Shaping a minibinder against an RCK N-terminal domain

The starting design is a 76-residue helical minibinder that lays its second and third helices across a largely helical face of its target, an RCK N-terminal domain-containing protein from the Terrabacteria group. All structures and binding effects here are computed, with none measured in the lab.

Target sequence: MRNLTIILGCGRLGSSIANYSSQMGENVVVVDPNKASFEKLNDAFSGITIASDTTDIDELRDAGLDSAKEAVITTGDDNVNLFLAYVCCKIFEILYIYVRFDDPDKGLLIQGLPIKAIYPFQLSLDRFSLLRAGVEK

Starting design: MTPEEELDKKIEKLEKNPEIKRVLEEYSDFIDLMTKKAKALLSKGDSSGKAEKIIKLAQEALELIVKIYEERRKKK

Co-folded model of the target and the binder:
Amino acid sequence: MRNLTIILGCGRLGSSIANYSSQMGENVVVVDPNKASFEKLNDAFSGITIASDTTDIDELRDAGLDSAKEAVITTGDDNVNLFLAYVCCKIFEILYIYVRFDDPDKGLLIQGLPIKAIYPFQLSLDRFSLLRAGVEK
Amino acid sequence: MTPEEELDKKIEKLEKNPEIKRVLEEYSDFIDLMTKKAKALLSKGDSSGKAEKIIKLAQEALELIVKIYEERRKKK
Repeated sequence: MRNLTIILGCGRLGSSIANYSSQMGENVVVVDPNKASFEKLNDAFSGITIASDTTDIDELRDAGLDSAKEAVITTGDDNVNLFLAYVCCKIFEILYIYVRFDDPDKGLLIQGLPIKAIYPFQLSLDRFSLLRAGVEK
Repeated sequence: MTPEEELDKKIEKLEKNPEIKRVLEEYSDFIDLMTKKAKALLSKGDSSGKAEKIIKLAQEALELIVKIYEERRKKK
């Protein structure tokens, strides 16, 4: 059964998505090399945490990436995230891939691939611009 | 010639053009990570062919980077 969401990177965004996904009843595995990052997961989090290198392909397979339905890539390093997006897409053939990029130019290398990018700083800047201009309340 | 050696030769050939070299520098950390992880798999005796797949992906990424250069050149 490939009904598993793997979250690669447990920073502020990754932990928020992990908590949300667990709340929605998804089977969640969170991978981060820093064990202290898992403190961001709330008490109700019901998934599995794995303290390991997110760029080690054998450890990713052992974490369940070879059978996962969904991968959410949210490390703090755009180059690691681009690497993981390619690996998830082309090596593990994950159906639903979401990737964080702080620099939107990194998204150019996934054009035409079935990968959905999230640009959190661009989204925040866009929102600030609208609020400052008085377009939205 | 190994796929890794083919990739290195491709990068060397592309870097002969200074404008392409500048664009490649924007993605060098990503390409280096790809090759580093492929090398790590080869050192473990990668029987699954994952290292070769990673090297081929790096080659495909280089082709996309060249396309980005061509797009920037047209915007001039």

On the binder's second helix, Phe30, Leu33 and Met34 gather around target Phe83, while Lys37 and Lys44 pair with target aspartates. The third helix runs from target Ile57 and Ile91, past Tyr86, to Leu108 and Leu109. Each mutant is built on the current lead and compared with it, beginning with this design. Substitutions always refer to the binder.

Would Leu57→Tyr/Leu64→Tyr make a stronger or weaker binder? Prediction: much weaker. On the third helix, Leu57 rests against target Tyr86 and Lys90, and Leu64 against target Leu109. The tyrosines keep those partners and Tyr57 adds target Ile91, but binder Ile54 loses target Ile57. The rings may be too bulky for the helix to settle.

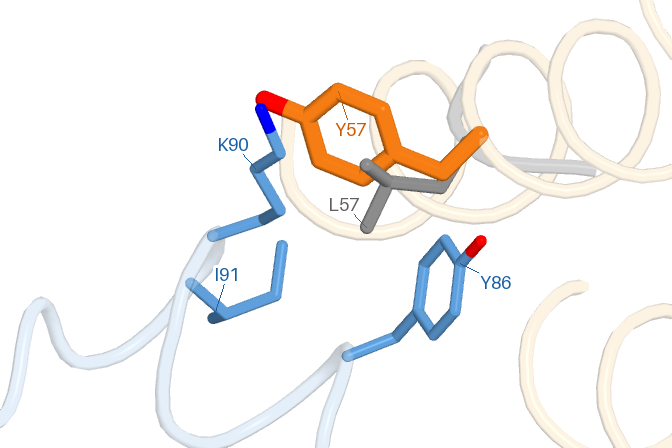
Leu57→Tyr beside target Tyr86, Lys90 and Ile91, with the old side chain gray, the new one orange and target residues blue. Dashes in these pictures mark polar contacts in a single prediction; some don't hold up in repeat predictions, and the text doesn't count them.

After Phe30→Trp/Ala61→Phe, does the binder attach better? Prediction: no, far less well. Phe30 originally touches target Asn79, Leu82, Phe83 and Tyr86, and Ala61 sits against that same tyrosine. The mutant docks differently, with Trp30 at target Tyr86 and Leu109, hydrogen bonding to the leucine's backbone, and Phe61 taking over target Leu82 and Phe83. Enlarging both residues probably overfills the original fit.

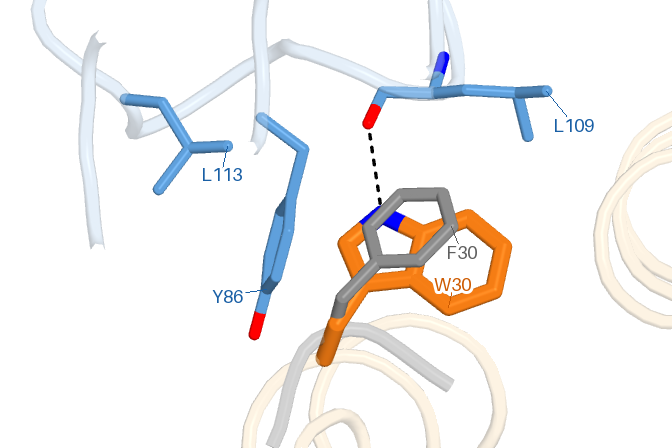
Phe30→Trp with target Tyr86, Leu109 and Leu113, the old binder overlaid on the new pose.

Would Tyr27→Asn/Lys37→Arg tighten or loosen the grip? Prediction: likely neither, so the lead stays. Asn27 only grazes target Lys106 and Leu109, where the tyrosine lay against both. Arg37 keeps the lysine's salt bridge to target Asp53 and hydrogen bond to target Thr55, adding another to the threonine's backbone. Either both changes are mild or they offset each other.

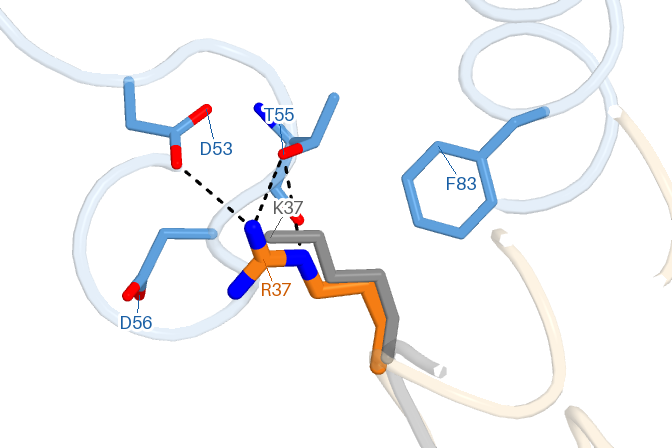
Lys37→Arg with target Asp53, Thr55, Asp56 and Phe83.

Does Tyr27→Glu/Phe30→Trp compromise recognition of the target? Prediction: yes, severely. The mutant finds no reliable placement, so its contacts cannot be read. Trading one ring for a charge and enlarging the other may disrupt the second helix's fit around target Leu109 and Phe83.

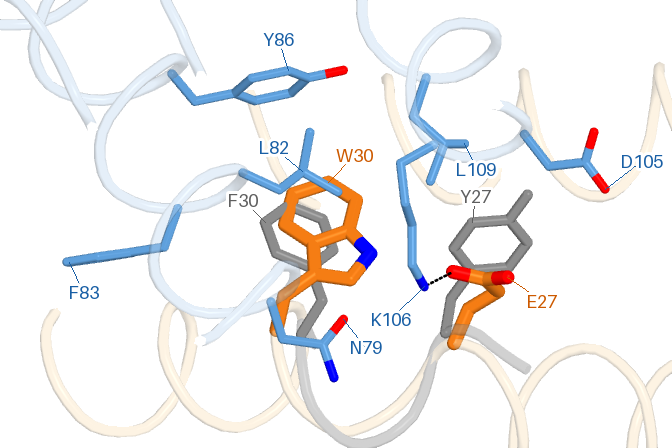
Phe30→Trp and Tyr27→Glu with target Asn79, Leu82, Phe83, Tyr86, Asp105, Lys106 and Leu109.

Is Leu57→His/Leu64→Phe worth synthesizing for tighter binding? Prediction: no, it probably binds far worse. Rings again replace the leucines facing target Tyr86, Lys90 and Leu109, and this time no dependable docking emerges. These sites may suit flat, rigid side chains poorly.

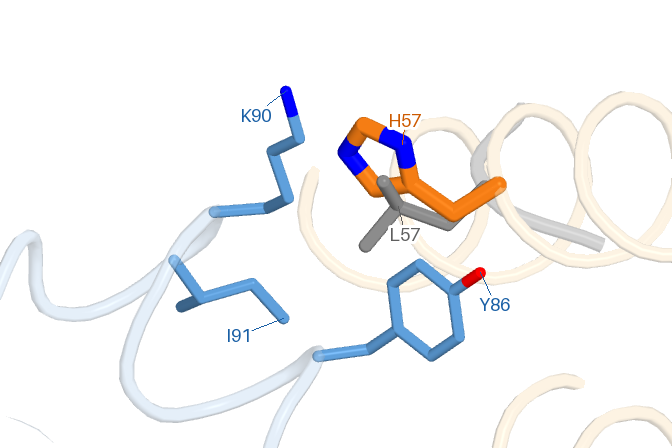
Leu57→His with target Tyr86, Lys90 and Ile91.

How does Ala61→Tyr/Leu64→Val alter the interaction? Prediction: it is greatly diminished, and the binder's position becomes uncertain. Ala61 lies close against target Tyr86, plausibly leaving no room for a ring, while valine has less reach toward target Leu109 than leucine. Either could be responsible.

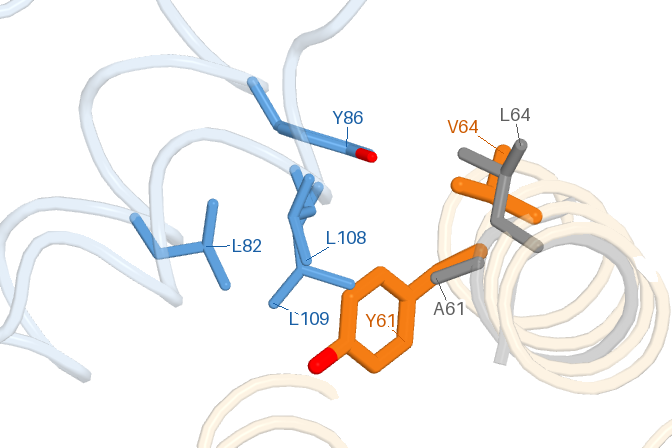
Ala61→Tyr and Leu64→Val with target Leu82, Tyr86, Leu108 and Leu109.

Would you call Glu26→Ile/Leu33→Val a stronger or weaker binder? Prediction: much weaker. Glu26 only brushes target Lys106, whereas Ile26 meets target Asp105, Lys106 and Leu109. But Val33 gives up leucine's hold on target Val80 and Phe83 and touches only Asn79. The binder slides, and its Arg22 gains a salt bridge to target Asp105 as its Lys44 loses one to target Asp58. New contacts at one end apparently cannot repay the losses elsewhere.

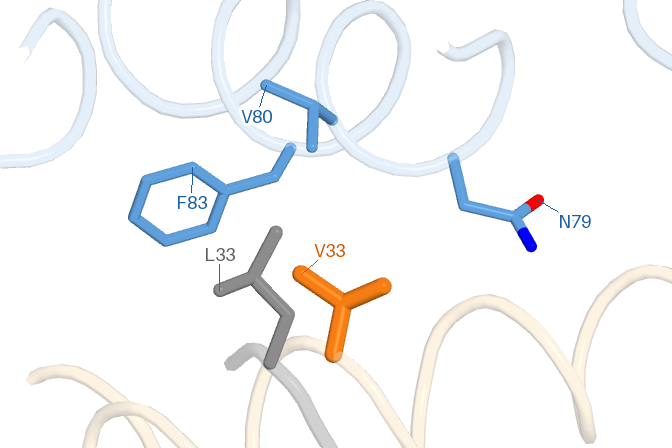
Leu33→Val with target Asn79, Val80 and Phe83.

Does the binder attach better with Asp29→Leu/Phe30→Asn? Prediction: no, far less well, with no convincing bound arrangement. Asp29 normally touches target Asn79, and Phe30 covers the hydrophobic patch beside it. A small polar amide is probably a poor replacement for that ring.

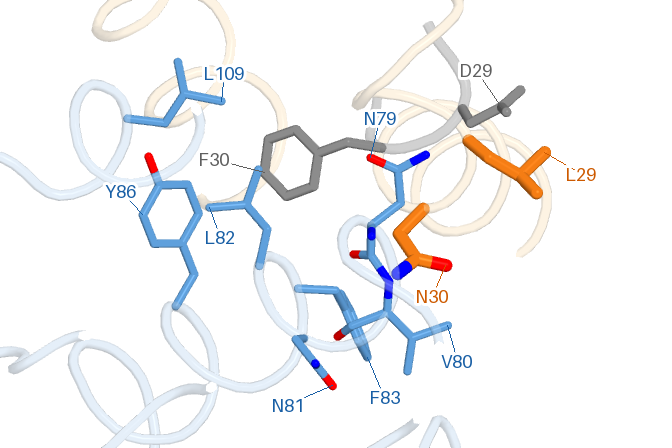
Phe30→Asn and Asp29→Leu with target Asn79, Val80, Asn81, Leu82, Phe83, Tyr86 and Leu109.

Would Asp29→Leu/Phe30→Ala tighten or loosen the hold? Prediction: loosen it greatly, again leaving the docking unresolved. Alanine is nonpolar but likely too short to span target Leu82, Phe83 and Tyr86. Since this mutant and the previous one share Leu29, the blame cannot be pinned on position 30 alone.

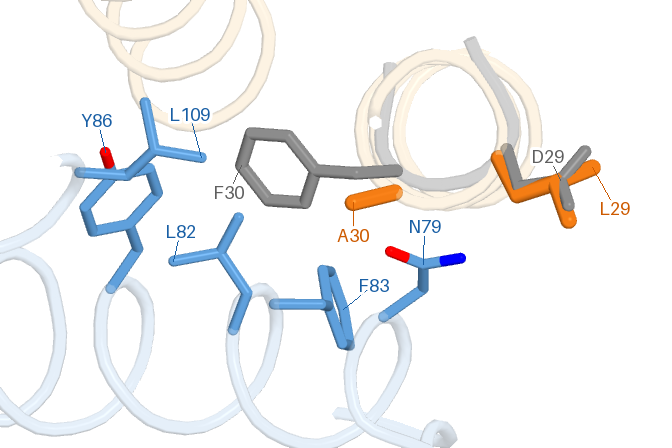
Phe30→Ala and Asp29→Leu with target Asn79, Leu82, Phe83, Tyr86 and Leu109.

Does Thr35→Ile compromise recognition? Prediction: no, recognition improves, and this mutant becomes the current lead. Neither residue at this second-helix position makes lasting contact with the target, though binder Lys53 gains a hydrogen bond to the backbone of target Lys90. Isoleucine may steady the binder's own fold, but the contacts do not establish that.

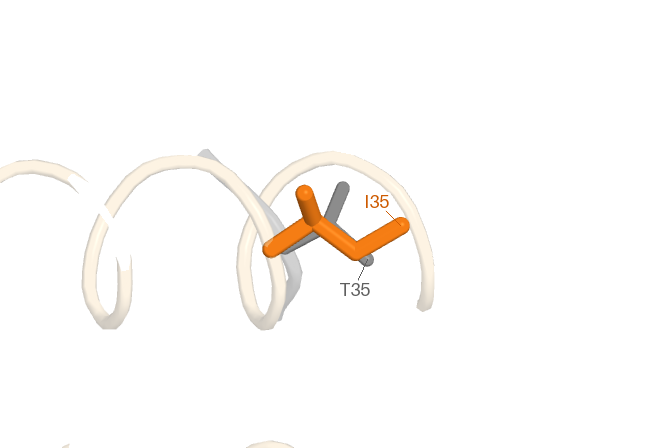
Thr35→Ile, with no target residue close enough to draw.

For tighter binding, is Phe30→Val/Lys50→Thr worth making? Prediction: no, it probably binds worse. Val30 retains target Leu82 and Phe83 but loses Asn79 and Tyr86. Thr50, on the third helix, still touches target Ile91 and removes a positive charge near target Arg61. That relief seems too little to offset the missing ring, and binder Lys53 also loses its new hydrogen bond.

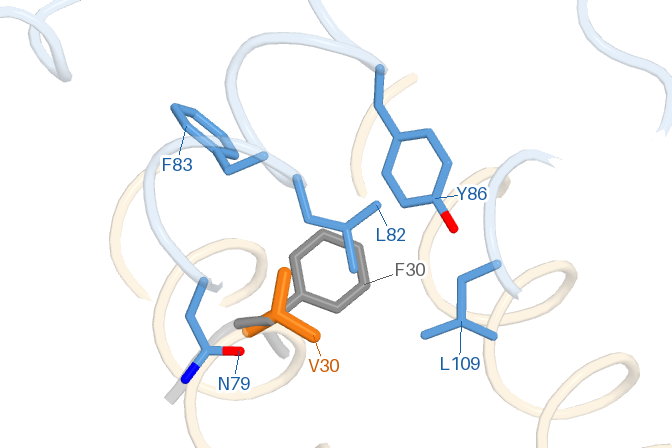
Phe30→Val with target Asn79, Leu82, Phe83, Tyr86 and Leu109.

What does Leu64→Phe alone do to the interaction? Prediction: it is diminished. Phenylalanine touches target Leu109 just as leucine does, gaining no partner, while binder Lys53 loses its hydrogen bond to the backbone of target Lys90. This single substitution suggests that a ring here nudges the third helix out of its preferred fit.

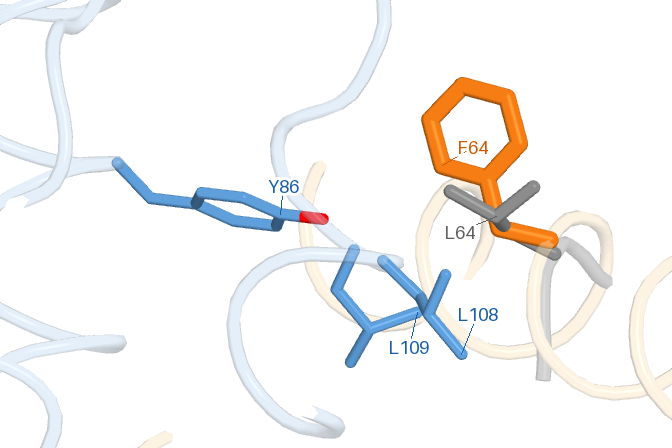
Leu64→Phe with target Tyr86, Leu108 and Leu109.

Is Glu26→Gln/Lys50→Asp a stronger or weaker binder? Prediction: stronger, and both substitutions are carried forward. Lys50 puts a like charge beside target Arg61, whereas Asp50 forms a salt bridge with it, albeit near the negative target Asp58. Gln26 loses the glutamate's faint contacts with target Asn79 and Lys106. The charge reversal is the likelier cause, although it is not tested alone.

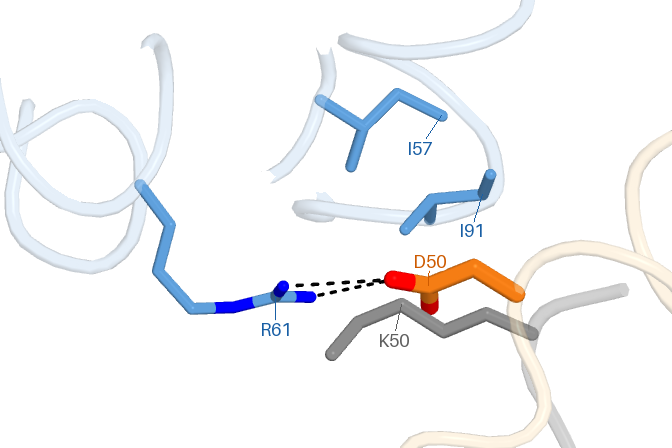
Lys50→Asp with target Ile57, Arg61 and Ile91.

After Phe30→Tyr/Leu57→Glu, does the binder attach better? Prediction: no, far less well. It adopts another orientation in which neither new residue stays in touch with the target. Both originals lie against target Tyr86, and burying a hydroxyl and a carboxylate there may cost too much, even with target Lys90 nearby.

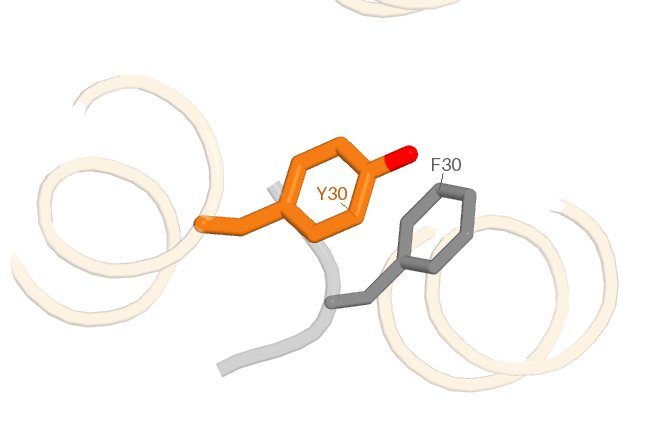
Phe30→Tyr, the old binder overlaid on the new pose, with no target residue close enough to draw.

Would Lys53→Asp/Ile54→Met tighten or loosen the grip? Prediction: loosen it. Asp53 still touches target Ile91, but Met54 reaches only target Ile57 and Phe83, where isoleucine also meets Ile91. A branched side chain may fill this hydrophobic corner better, though the charge reversal at 53 could also contribute.

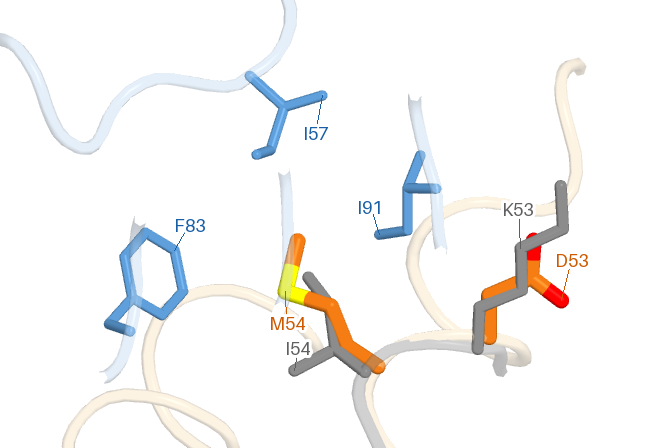
Ile54→Met and Lys53→Asp with target Ile57, Phe83 and Ile91.

Does Lys37→Arg on its own compromise recognition? Prediction: no, recognition is essentially unaffected, and the lead keeps its lysine. Arginine stays against target Thr55 and Phe83, loses the hydrogen bond to the threonine, and moves the salt bridge from target Asp53 to Asp56. This acidic stretch appears to accept either long, positive side chain.

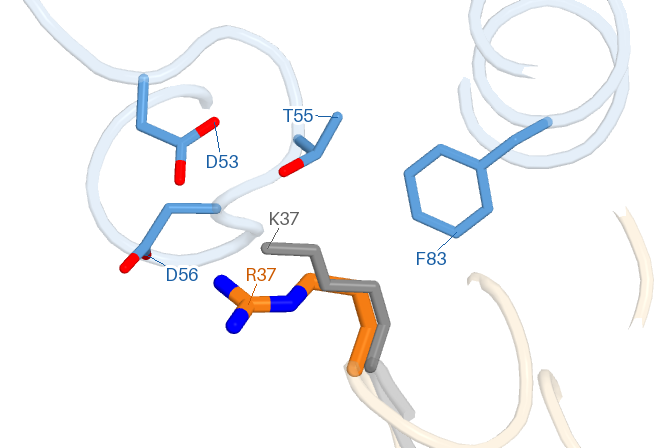
Lys37→Arg with target Asp53, Thr55, Asp56 and Phe83.

Is Glu15→Lys worth synthesizing for higher affinity? Prediction: probably not, as binding looks unchanged, and it is left out. The position is on the first helix, where neither residue has a persistent target partner, so the reversed charge presumably has little to act on.

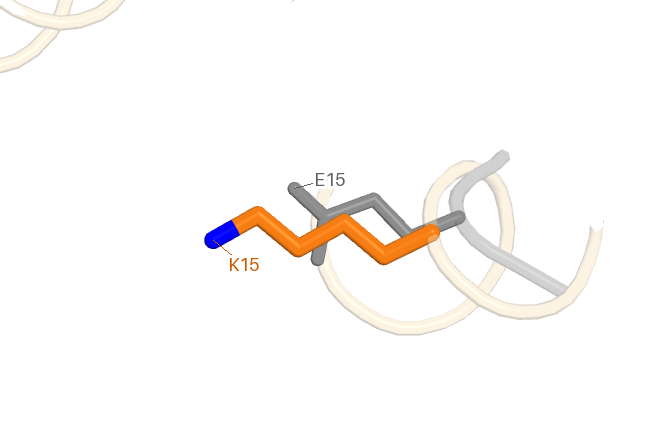
Glu15→Lys, with no target residue near enough to show.

How does Leu57→Ala/Leu64→Ile alter the interaction? Prediction: it is enhanced, and this mutant becomes the current lead. Ala57 lets go of target Tyr86 but keeps Lys90, while Ile64 holds target Leu109 and adds Gln111. Binder Tyr27 gains a hydrogen bond to the backbone of target Asp105, although binder Arg72 loses its salt bridge to that residue. Less bulk at 57 and a different branch at 64 may seat the helix better, but their shares cannot be separated.

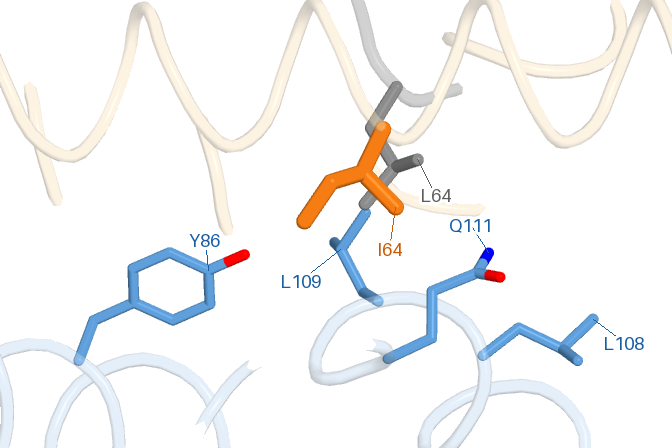
Leu64→Ile with target Tyr86, Leu108, Leu109 and Gln111.

Would Phe30→Glu/Lys53→Met give a stronger or weaker binder? Prediction: weaker. Glu30 forms a salt bridge with target Lys106 and still touches Leu82 and Leu109, but abandons Phe83 and Tyr86. Met53 meets target Ile91 as the lysine does. The new charge pair probably cannot replace the lost aromatic packing.

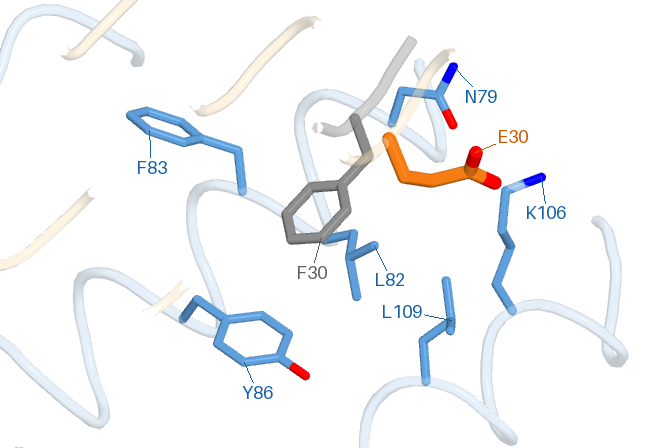
Phe30→Glu with target Asn79, Leu82, Phe83, Tyr86, Lys106 and Leu109.

The best design overall carries Glu26→Gln/Thr35→Ile/Lys50→Asp/Leu57→Ala/Leu64→Ile. It is predicted to bind far better than the starting design, with a confidently modelled interface.

Final design: MTPEEELDKKIEKLEKNPEIKRVLEQYSDFIDLMIKKAKALLSKGDSSGDAEKIIKAAQEALEIIVKIYEERRKKK

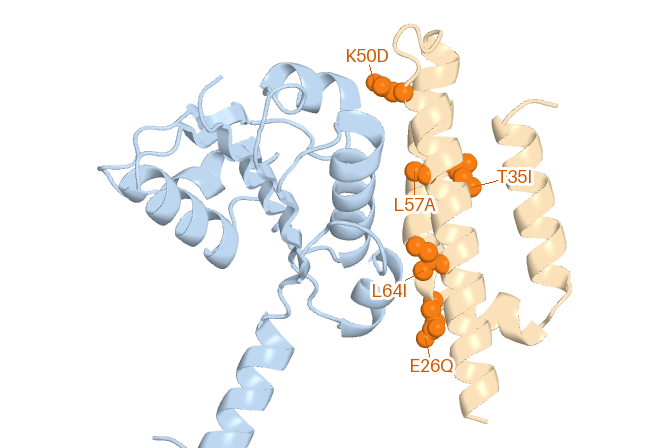
The final complex, with the target pale blue, the binder pale orange and the side chains that differ from the start as orange spheres.

For this target, the predictions favor a snug hydrophobic center. Binder Phe30 covers target Leu82, Phe83, Tyr86 and Leu109, and every mutant replacing it fares worse, though each carries a second change. Binder Leu33 and Met34 help enclose target Phe83, and binder Ile54 spans target Ile57 and Ile91. Along the third helix, the favored combination is small alanines at 57 and 61 with isoleucine at 64, while binder Ile65 and Ile68 meet target Leu109 and Leu108. Isoleucine is also preferred at 35, off the interface.

Around that center, the predictions favor matched charges: lysine or arginine at 37 for target Asp53 or Asp56, and aspartate at 50 for target Arg61. Binder Lys44 and Glu60, never varied, pair with target Asp58 and Lys90. The changes to avoid, on this computed evidence, are rings at 57, 61 or 64, shortening Leu33, and giving up Phe30, even in exchange for a salt bridge.